# Design review: a minibinder against a staphylococcal DeoR-like sensor domain

A phenylalanine at the very end of the target chain meets three strands of the starting binder at once. It belongs to a Staphylococcus protein containing a DeoR-like transcriptional repressor C-terminal sensor domain, and the binder is a 77-residue miniprotein.

Target sequence: MSAIKNYLEQIMQQIKKGEIIAFDNHPTAYKIIDYLYETGTKISVISYSTDIIKYVAKYTDFNIILPNGVVNGTYHIIVGPDVVQTFSKYQICYYFAAVPYMIEDALYQSIPEVAELQLTLYNNANDTLIVNRPEFLNTESLSDYMFIGYF

Starting binder: MELLFILVKNKIAEEVIEELEKEFPGVKIRIGIIPLDPSVPFTDDDEVLIKIVYKNVDEVEKFLKDKGFDFEVLDKK

Predicted complex (target, then binder):
Amino acid sequence: MSAIKNYLEQIMQQIKKGEIIAFDNHPTAYKIIDYLYETGTKISVISYSTDIIKYVAKYTDFNIILPNGVVNGTYHIIVGPDVVQTFSKYQICYYFAAVPYMIEDALYQSIPEVAELQLTLYNNANDTLIVNRPEFLNTESLSDYMFIGYF
Amino acid sequence: MELLFILVKNKIAEEVIEELEKEFPGVKIRIGIIPLDPSVPFTDDDEVLIKIVYKNVDEVEKFLKDKGFDFEVLDKK
């Protein structure tokens, strides 16, 4: 390393211009978006979160791959079969995932509508990076938790 | 194979990963990103989540302790 840089900035510098990056709605996602914008790394953003889409459209010059669907006003997400089809058309370089629960290396979400979208992003991403501290569960009951991938 | 999930400070994360890869041939490592304050630039005090896959994670944990690294264990299987 020829300059003083923290490890997380080194990871962010691996993201190249023109790559397609997916984000869940989480405070860390906004920090990553701001970093990429301020360092001149113009990306294409894909997300089901209306909050992420609004932020990117308002504060950056990034391209937005906008899914076709219906906005669920409770969760501020875009839902519908066309959303899944949109995510499947693109090769996502990185998915920055907000993961509430883990059992071993399996990732879980408790909100069904969000879980479907997160699993779709996971399946269409080259790599998934966790951006939060998940709660590690025991294996007693999984009926309230939906699988969204592996870490 | 066994799993170990730890948190370390950003400022030591590169060294931790390098020492693990050197000491434990065949170890698999993945990372996650846990900033303390998402409203400011990345800092040395932000946290890195490290997933460690190895045949004996008790040895890995002992090694990290013996080296004097500051880390928190989140889960061990």
């Amino acid at each position: 390393m020829s300059a003083i840089k923290n490890y997380l900035e080194q990871i962010m510098q691996q993201i190249k211009k023109g790559e397609i990056i997916a984000f869940d709605n989480h405070p860390t996602a906004y920090k990553i978006i701001d970093y990429l914008y301020e360092t001149g790394t113009k990306i294409s953003v894909i997300s089901y979160s209306t909050d992420i889409i609004k932020y990117v459209a308002k504060y950056t010059d990034f391209n937005i791959i906008l899914p076709n669907g219906v906005v669920n006003g409770t969760y501020h997400i875009i839902v519908g079969p066309d959303v899944v089809q949109t995510f499947s058309k693109y090769q996502i370089c990185y998915y920055f995932a907000a993961v509430p629960y883990m059992i071993e290396d399996a990732l879980y979400q408790s909100i069904p509508e969000v879980a479907e979208l997160q699993l779709t992003l996971y399946n269409n991403a080259n790599d998934t990076l966790i951006v939060n501290r998940p709660e590690f569960l025991n294996t007693e009951s999984l009926s309230d938790y939906m699988f969204i991938g592996y870490f | 194979m066994e799993l170990l999930f730890i948190l370390v400070k950003n400022k030591i994360a590169e060294e931790v990963i390098e020492e693990l890869e050197k000491e434990f041939p065949g170890v698999k490592i993945r990372i996650g990103i846990i900033p303390l304050d998402p409203s400011v630039p990345f800092t040395d005090d932000d946290e890195v989540l490290i997933k460690i896959v190895y045949k004996n994670v008790d040895e890995v944990e002992k090694f990290l302790k013996d080296k004097g690294f500051d880390f928190e264990v989140l889960d061990k299987k």

All structures and binding changes here are computed predictions, and none has been confirmed by measurement.

The binder's second strand makes a backbone hydrogen bond with target Ile130. Its sheet covers the target's Phe136 and terminal Phe151, while its first helix and a long loop reach target Tyr7, Leu8 and Lys31. Each trial mutates the reference, meaning the best design so far, and mutations carry forward only when their variant becomes the reference.

## Trial 1: P38F

Binder Pro38, in the long loop, rests against target Pro27. If the binder takes on P38F, its engagement with the target will likely be enhanced, and this variant becomes the reference. Phe38 keeps the same partner, so the gain may come from laying a broader, aromatic face against the proline ring.

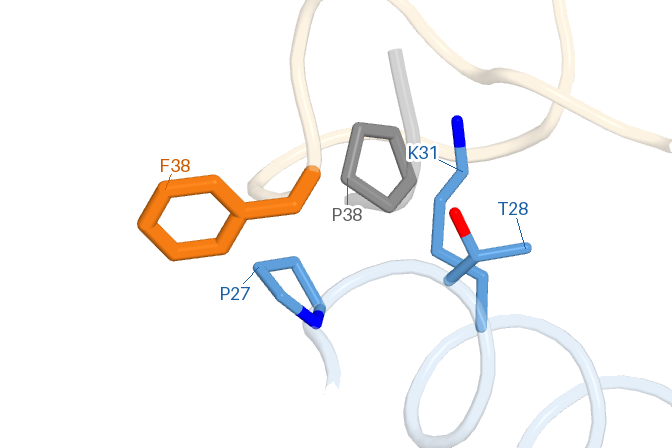
P38F beside target Pro27, Thr28 and Lys31, with the old side chain gray, the new one orange and target residues blue. These views use one predicted model apiece and draw its polar contacts as dashes; some don't hold up in repeat predictions, and the text doesn't count them.

## Trial 2: L74F

Binder Leu74, on the fourth strand, touches target Phe136. The predicted effect of L74F on binding is strongly unfavorable. Phe74 additionally reaches target Arg133 and Pro134, but binder Leu49 loses target Ile130. The larger ring may disturb neighboring packing.

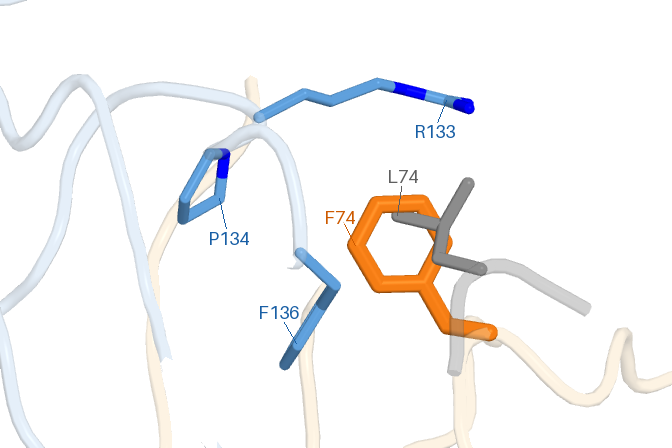
L74F beside target Arg133, Pro134 and Phe136.

## Trial 3: F38M

Binder Phe38 lies on target Pro27. Bearing F38M, the binder is predicted to bind less strongly. Met38 keeps that contact and adds target Lys31, which suggests that a flat, rigid ring is worth more here than a flexible chain's reach.

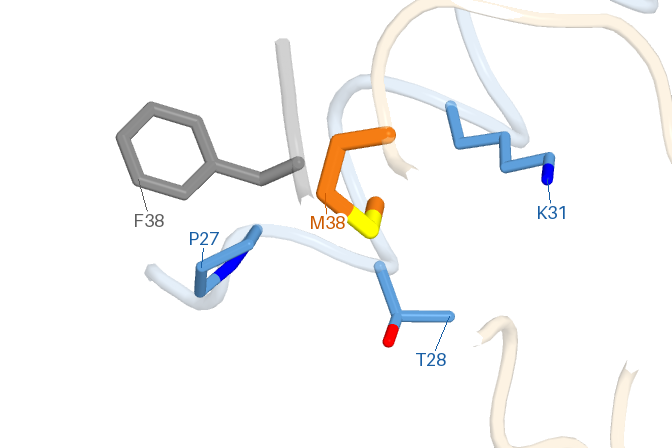
F38M near target Pro27, Thr28 and Lys31.

## Trial 4: R30I and P35Y

Binder Arg30, on the second strand, forms a salt bridge with target Asp127, hydrogen-bonds to the Thr128 backbone and touches Phe151. Binder Pro35, in the loop, meets target Thr28 and Lys31. With R30I and P35Y, engagement will likely be impaired. Tyr35 keeps both partners, whereas Ile30 retains only Phe151. The missing polar bonds are a plausible cause, though neither mutation is tested alone.

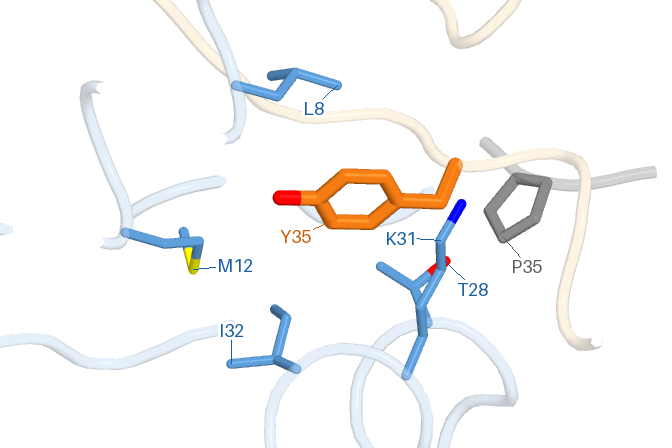
P35Y among target Leu8, Thr28, Lys31 and Ile32.

## Trial 5: N10Y

Binder Asn10, in the first helix, has no stable target contact in the current reference. The prediction for N10Y is strongly unfavorable. Tyr10 finds target Ile4, and that contact does not explain so large a decline.

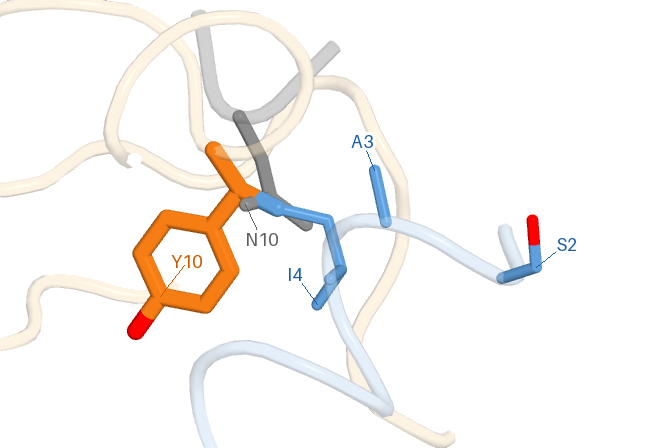
N10Y beside target Ser2, Ala3 and Ile4.

## Trial 6: N10A and L74F

Binder Asn10 lacks a consistent partner, and Leu74 touches target Phe136. Bearing N10A and L74F, the binder is expected to bind far less strongly. Ala10 meets target Leu8, Phe74 adds target Arg133, and binder Leu49 again leaves target Ile130. L74F is costly enough alone that the alanine's effect stays unclear.

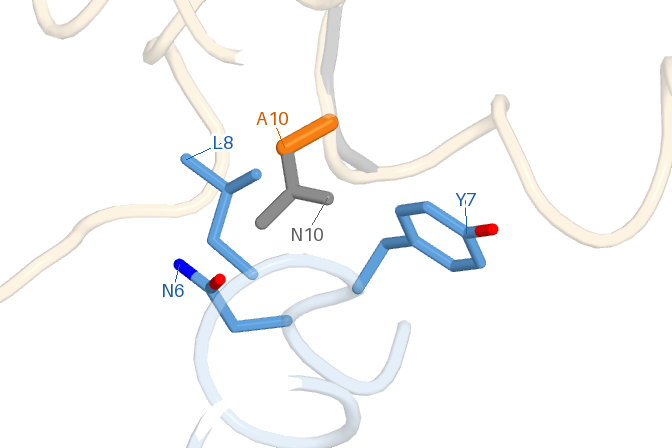
N10A near target Asn6, Tyr7 and Leu8, with the old binder overlaid on the new pose.

## Trial 7: I31K and I33R

On the binder's second strand, Ile31 touches target Tyr7, while Ile33 touches target Leu8 and pairs with the Ile130 backbone. If the binder takes on I31K and I33R, engagement will likely be severely impaired. Lys31 stays on Tyr7, but Arg33 turns to target Leu129 and the Thr128 backbone, and the Ile130 pairing passes to binder Ile34. Charges on this hydrophobic surface appear to shift the strand's register.

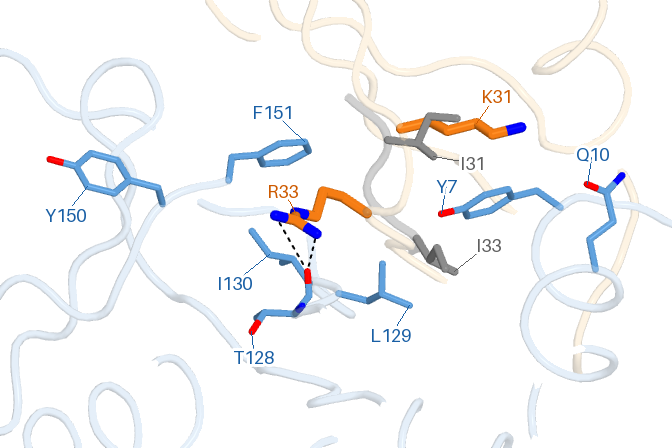
I31K and I33R near target Tyr7, Thr128, Leu129 and Ile130, with the old binder overlaid on the new pose.

## Trial 8: R30E and I33K

Binder Arg30 bridges to target Asp127, and binder Ile33 engages target Leu8 and Ile130. The computed effect of R30E with I33K is strongly unfavorable. No reliable bound arrangement emerges, so repulsion from Asp127 and the cost of burying a lysine are only possible explanations.

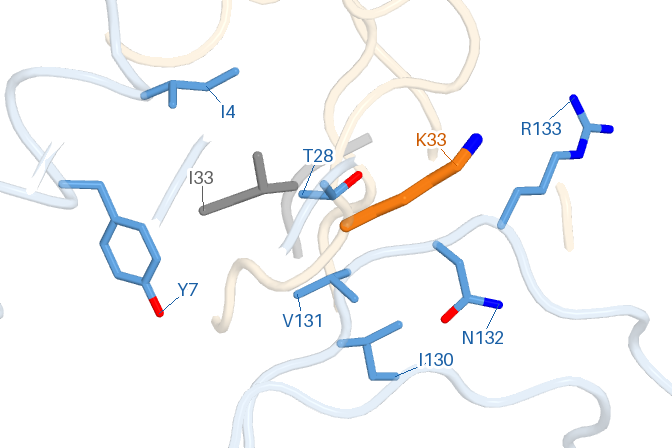
I33K near target Tyr7, Thr28 and Ile130, with the variant overlaid on the earlier design's pose.

## Trial 9: R30N and D75S

Binder Arg30 bonds with target Asp127 and Thr128, while Asp75, on the binder's fourth strand, touches target Phe136. Bearing R30N and D75S, the binder is predicted to bind less strongly. Ser75 keeps its contact, but Asn30 touches only target Phe151. Polarity without length and positive charge seems insufficient at position 30, although D75S may contribute.

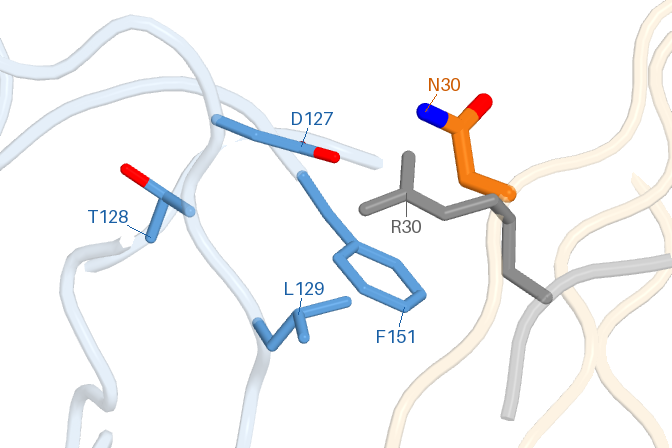
R30N beside target Asp127, Thr128 and Phe151.

## Trial 10: I34N and D75Y

Binder Ile34, on the second strand, lies against target Asn132 and Arg133, and binder Asp75 against target Phe136. With I34N and D75Y, engagement will likely be enhanced, and both enter the reference. Asn34 adds a hydrogen bond to the Arg133 backbone, Tyr75 adds contact with target Glu104, and binder Ile33 gains a backbone bond to target Asn132. Longer strand pairing, aromatic packing or both could account for the gain.

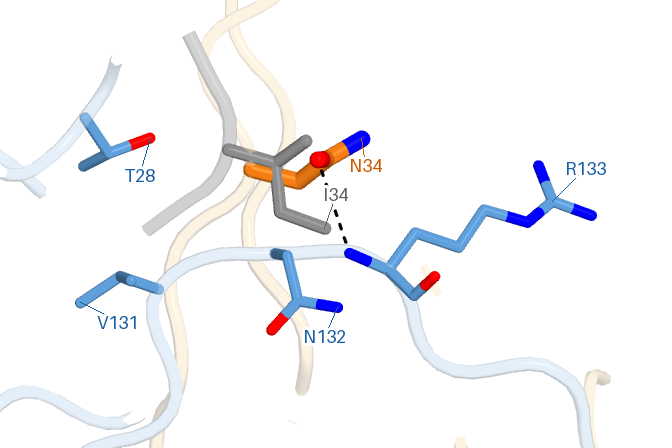
I34N beside target Val131, Asn132 and Arg133.

## Trial 11: A13L and G32V

Binder Ala13, in the first helix, has no lasting contact here, and Gly32, on the second strand, grazes target Ile130 and Phe151. The prediction for A13L with G32V is strongly unfavorable. The complex cannot be modelled with confidence. Valine may crowd a spot where glycine lets the chains approach closely.

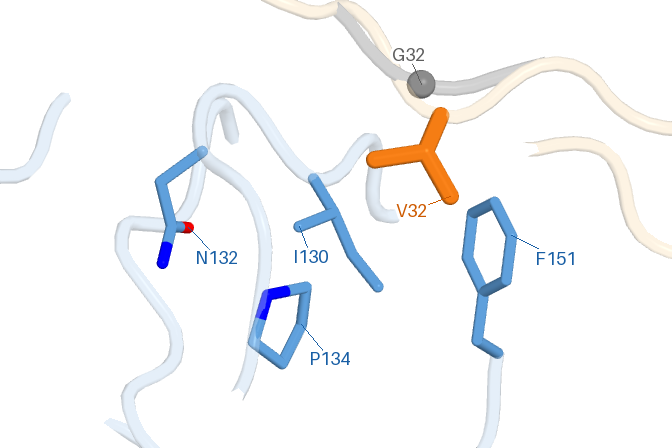
G32V near target Ile130, Asn132, Pro134 and Phe151.

## Trial 12: G32V and F42I

Binder Gly32 skims target Ile130 and Phe151, and Phe42, in the binder's loop, rests on target Leu8 and Lys31. Bearing G32V and F42I, the binder is expected to bind far less strongly. Val32 presses on both of glycine's neighbors, while Ile42 keeps only Leu8. Binder Ile33 loses its bond to target Asn132, and binder Phe5 leaves target Asp105 and Phe151. Valine may wedge the sheet away, though neither trial isolates it.

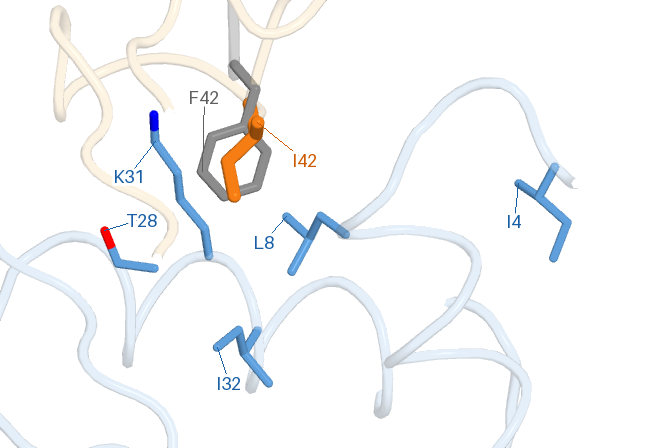
F42I near target Leu8, Thr28, Lys31 and Ile32.

## Trial 13: R30K and L36K

Binder Arg30 engages target Asp127, Thr128 and Phe151, while Leu36, in the binder's loop, has no regular partner. If the binder takes on R30K and L36K, engagement will likely be enhanced, and this variant becomes the reference. Lys30 preserves arginine's interactions, and Lys36 stays free. Binder Leu49 gains packing with target Phe151, as does binder Lys51 with target Asp105. The sheet may settle more closely, but neither mutation can take sole credit.

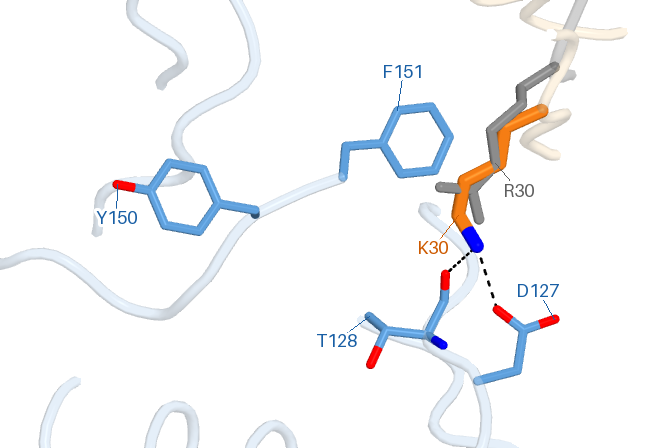
R30K beside target Asp127, Thr128 and Phe151.

## Trial 14: F5W and F42D

Binder Phe5, on the first strand, sits among target Met102, Asp105, Phe136 and Phe151. Binder Phe42 now touches target Leu8, Glu9, Met12, Lys31 and Tyr35. The predicted effect of F5W with F42D is strongly unfavorable. The binder shifts, Trp5 trades Asp105 for a bond to the target's Glu104 backbone, and Asp42 moves to target Ile4 and Lys5. Aspartate probably suits the ring's largely hydrophobic pocket poorly, and tryptophan's bulk may add strain.

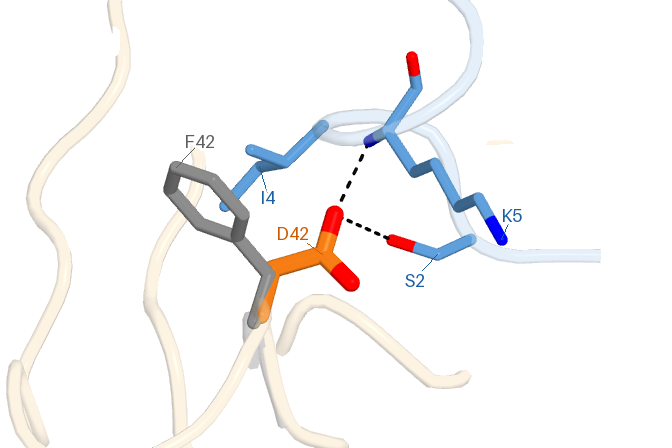
F42D near target Ser2, Ile4 and Lys5, with the old binder overlaid on the new pose.

## Trial 15: L3Y and L74M

Binder Leu3, on the first strand, touches target Glu104 and Asp105, and binder Leu74 touches target Phe136. Bearing L3Y and L74M, the binder is predicted to bind far less strongly. Tyr3 loses Glu104, and Met74 extends to target Arg133, as phenylalanine does. Longer side chains at position 74 may crowd that arginine, but L3Y could share the blame.

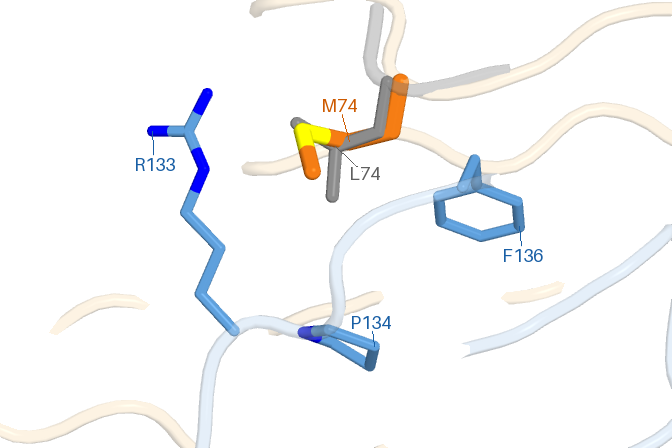
L74M beside target Arg133, Pro134 and Phe136.

## Trial 16: Y75L and K77E

Binder Tyr75 contacts target Glu104 and Phe136, and the binder's terminal Lys77 forms a salt bridge with that glutamate. With Y75L and K77E, engagement will likely stay about the same, so the reference stands. Leu75 keeps both partners, while Glu77 only brushes Glu104. Neither the ring nor the salt bridge seems essential, unless the mutations offset each other.

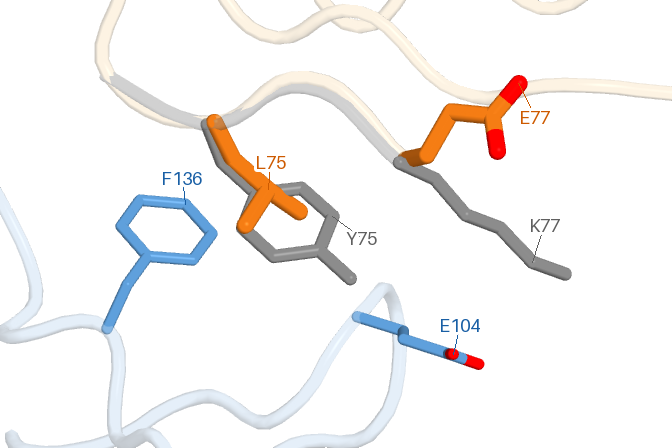
Y75L and K77E beside target Glu104 and Phe136.

## Trial 17: I31L and E72S

Binder Ile31 lies on target Tyr7 and Ile11, and Glu72, on the binder's fourth strand, forms a salt bridge with target Arg133. The computed effect of I31L with E72S is unfavorable. Leu31 gains a backbone hydrogen bond to Tyr7 but loses Ile11, and Ser72 disengages. Binder Asn10 also moves its bonds toward the target's N-terminus. The lost packing or the lost charge pair could explain the decline.

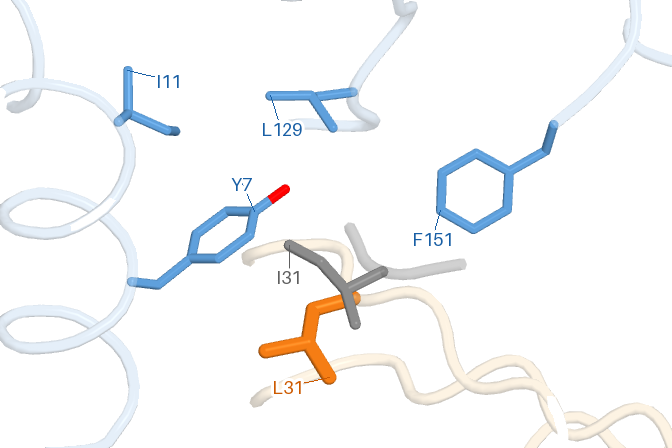
I31L near target Tyr7, Ile11 and Leu129.

## Trial 18: F5V and F42V

Binder Phe5 fills the patch around target Phe136 and Phe151, and binder Phe42 the pocket around target Leu8, Met12 and Tyr35. Bearing F5V and F42V, the binder is expected to bind far less strongly. Packing shrinks to Phe136 for Val5 and Leu8 for Val42. Valine is hydrophobic too, so size and shape probably matter at one or both sites.

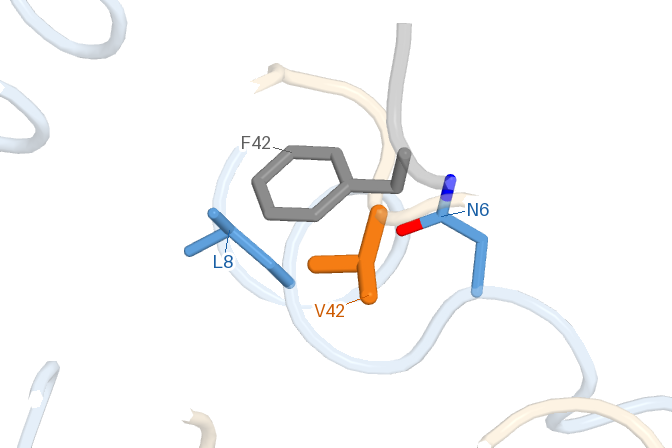
F42V near target Asn6 and Leu8, with the old binder overlaid on the new pose.

## Trial 19: L49F

Binder Leu49, on the third strand, touches target Ile130 and Phe151. If the binder takes on L49F, engagement will likely be impaired. Phe49 adds target Pro134, but binder Asn10 exchanges its bonds to target Asn6, Tyr7 and Leu8 for Ser2 and Ala3. The extra bulk may disturb the fit elsewhere.

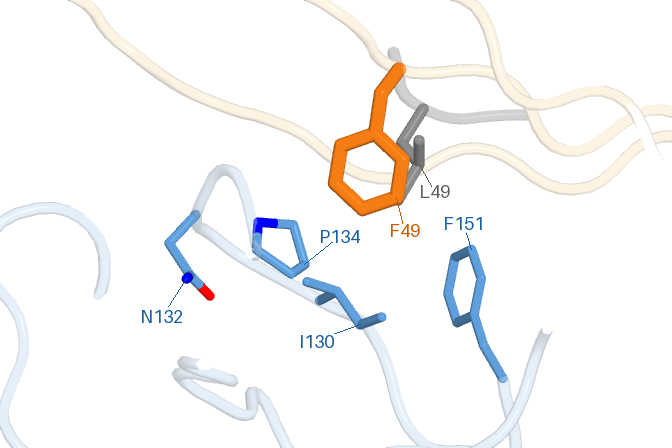
L49F among target Ile130, Asn132, Pro134 and Phe151.

## The resulting design

The best design is the reference from trial 13, carrying R30K, I34N, L36K, P38F and D75Y. Its predicted binding is far better than that of the starting binder, and its interface is modelled with confidence.

Final binder: MELLFILVKNKIAEEVIEELEKEFPGVKIKIGINPKDFSVPFTDDDEVLIKIVYKNVDEVEKFLKDKGFDFEVLYKK

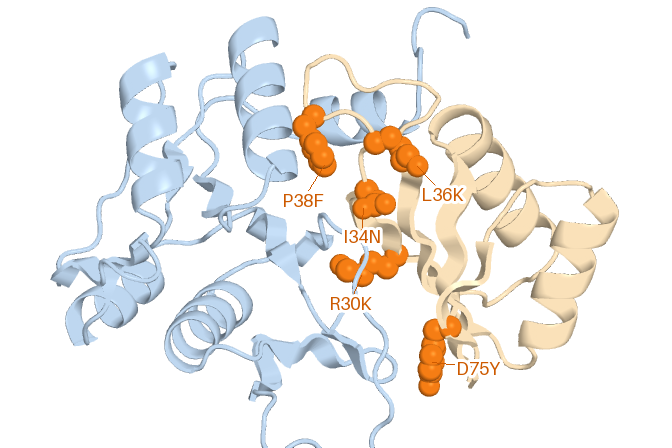
The final complex, with the target pale blue, the binder pale orange and side chains that differ from the start as orange spheres.

## What this target wants

The predictions favor a binder strand paired closely with the backbone of target Ile130 and Asn132. Along it, they favor a long, positive side chain at position 30 for target Asp127, isoleucines at 31 and 33, and glycine at 32. Binder Asn34 can add a bond to the target's Arg133 backbone.

Around that strand, the favored binder has phenylalanines at position 5 against target Phe136 and Phe151, at 42 between target Leu8 and Tyr35, and at 38 on target Pro27. It keeps leucines at 49 and 74, Asn10 by the target's N-terminal segment, and Glu72 opposite target Arg133. Binder positions 75 and 77 appear more tolerant.

The predictions disfavor charges at binder positions 31, 33 and 42, loss of the positive charge at 30, added bulk at 32, and shrinking the rings at 5 and 42, though all of these lessons rest on paired mutations. Single mutations argue against tyrosine at 10, methionine at 38 and phenylalanine at 49 or 74, each of which adds a target contact yet lowers predicted binding.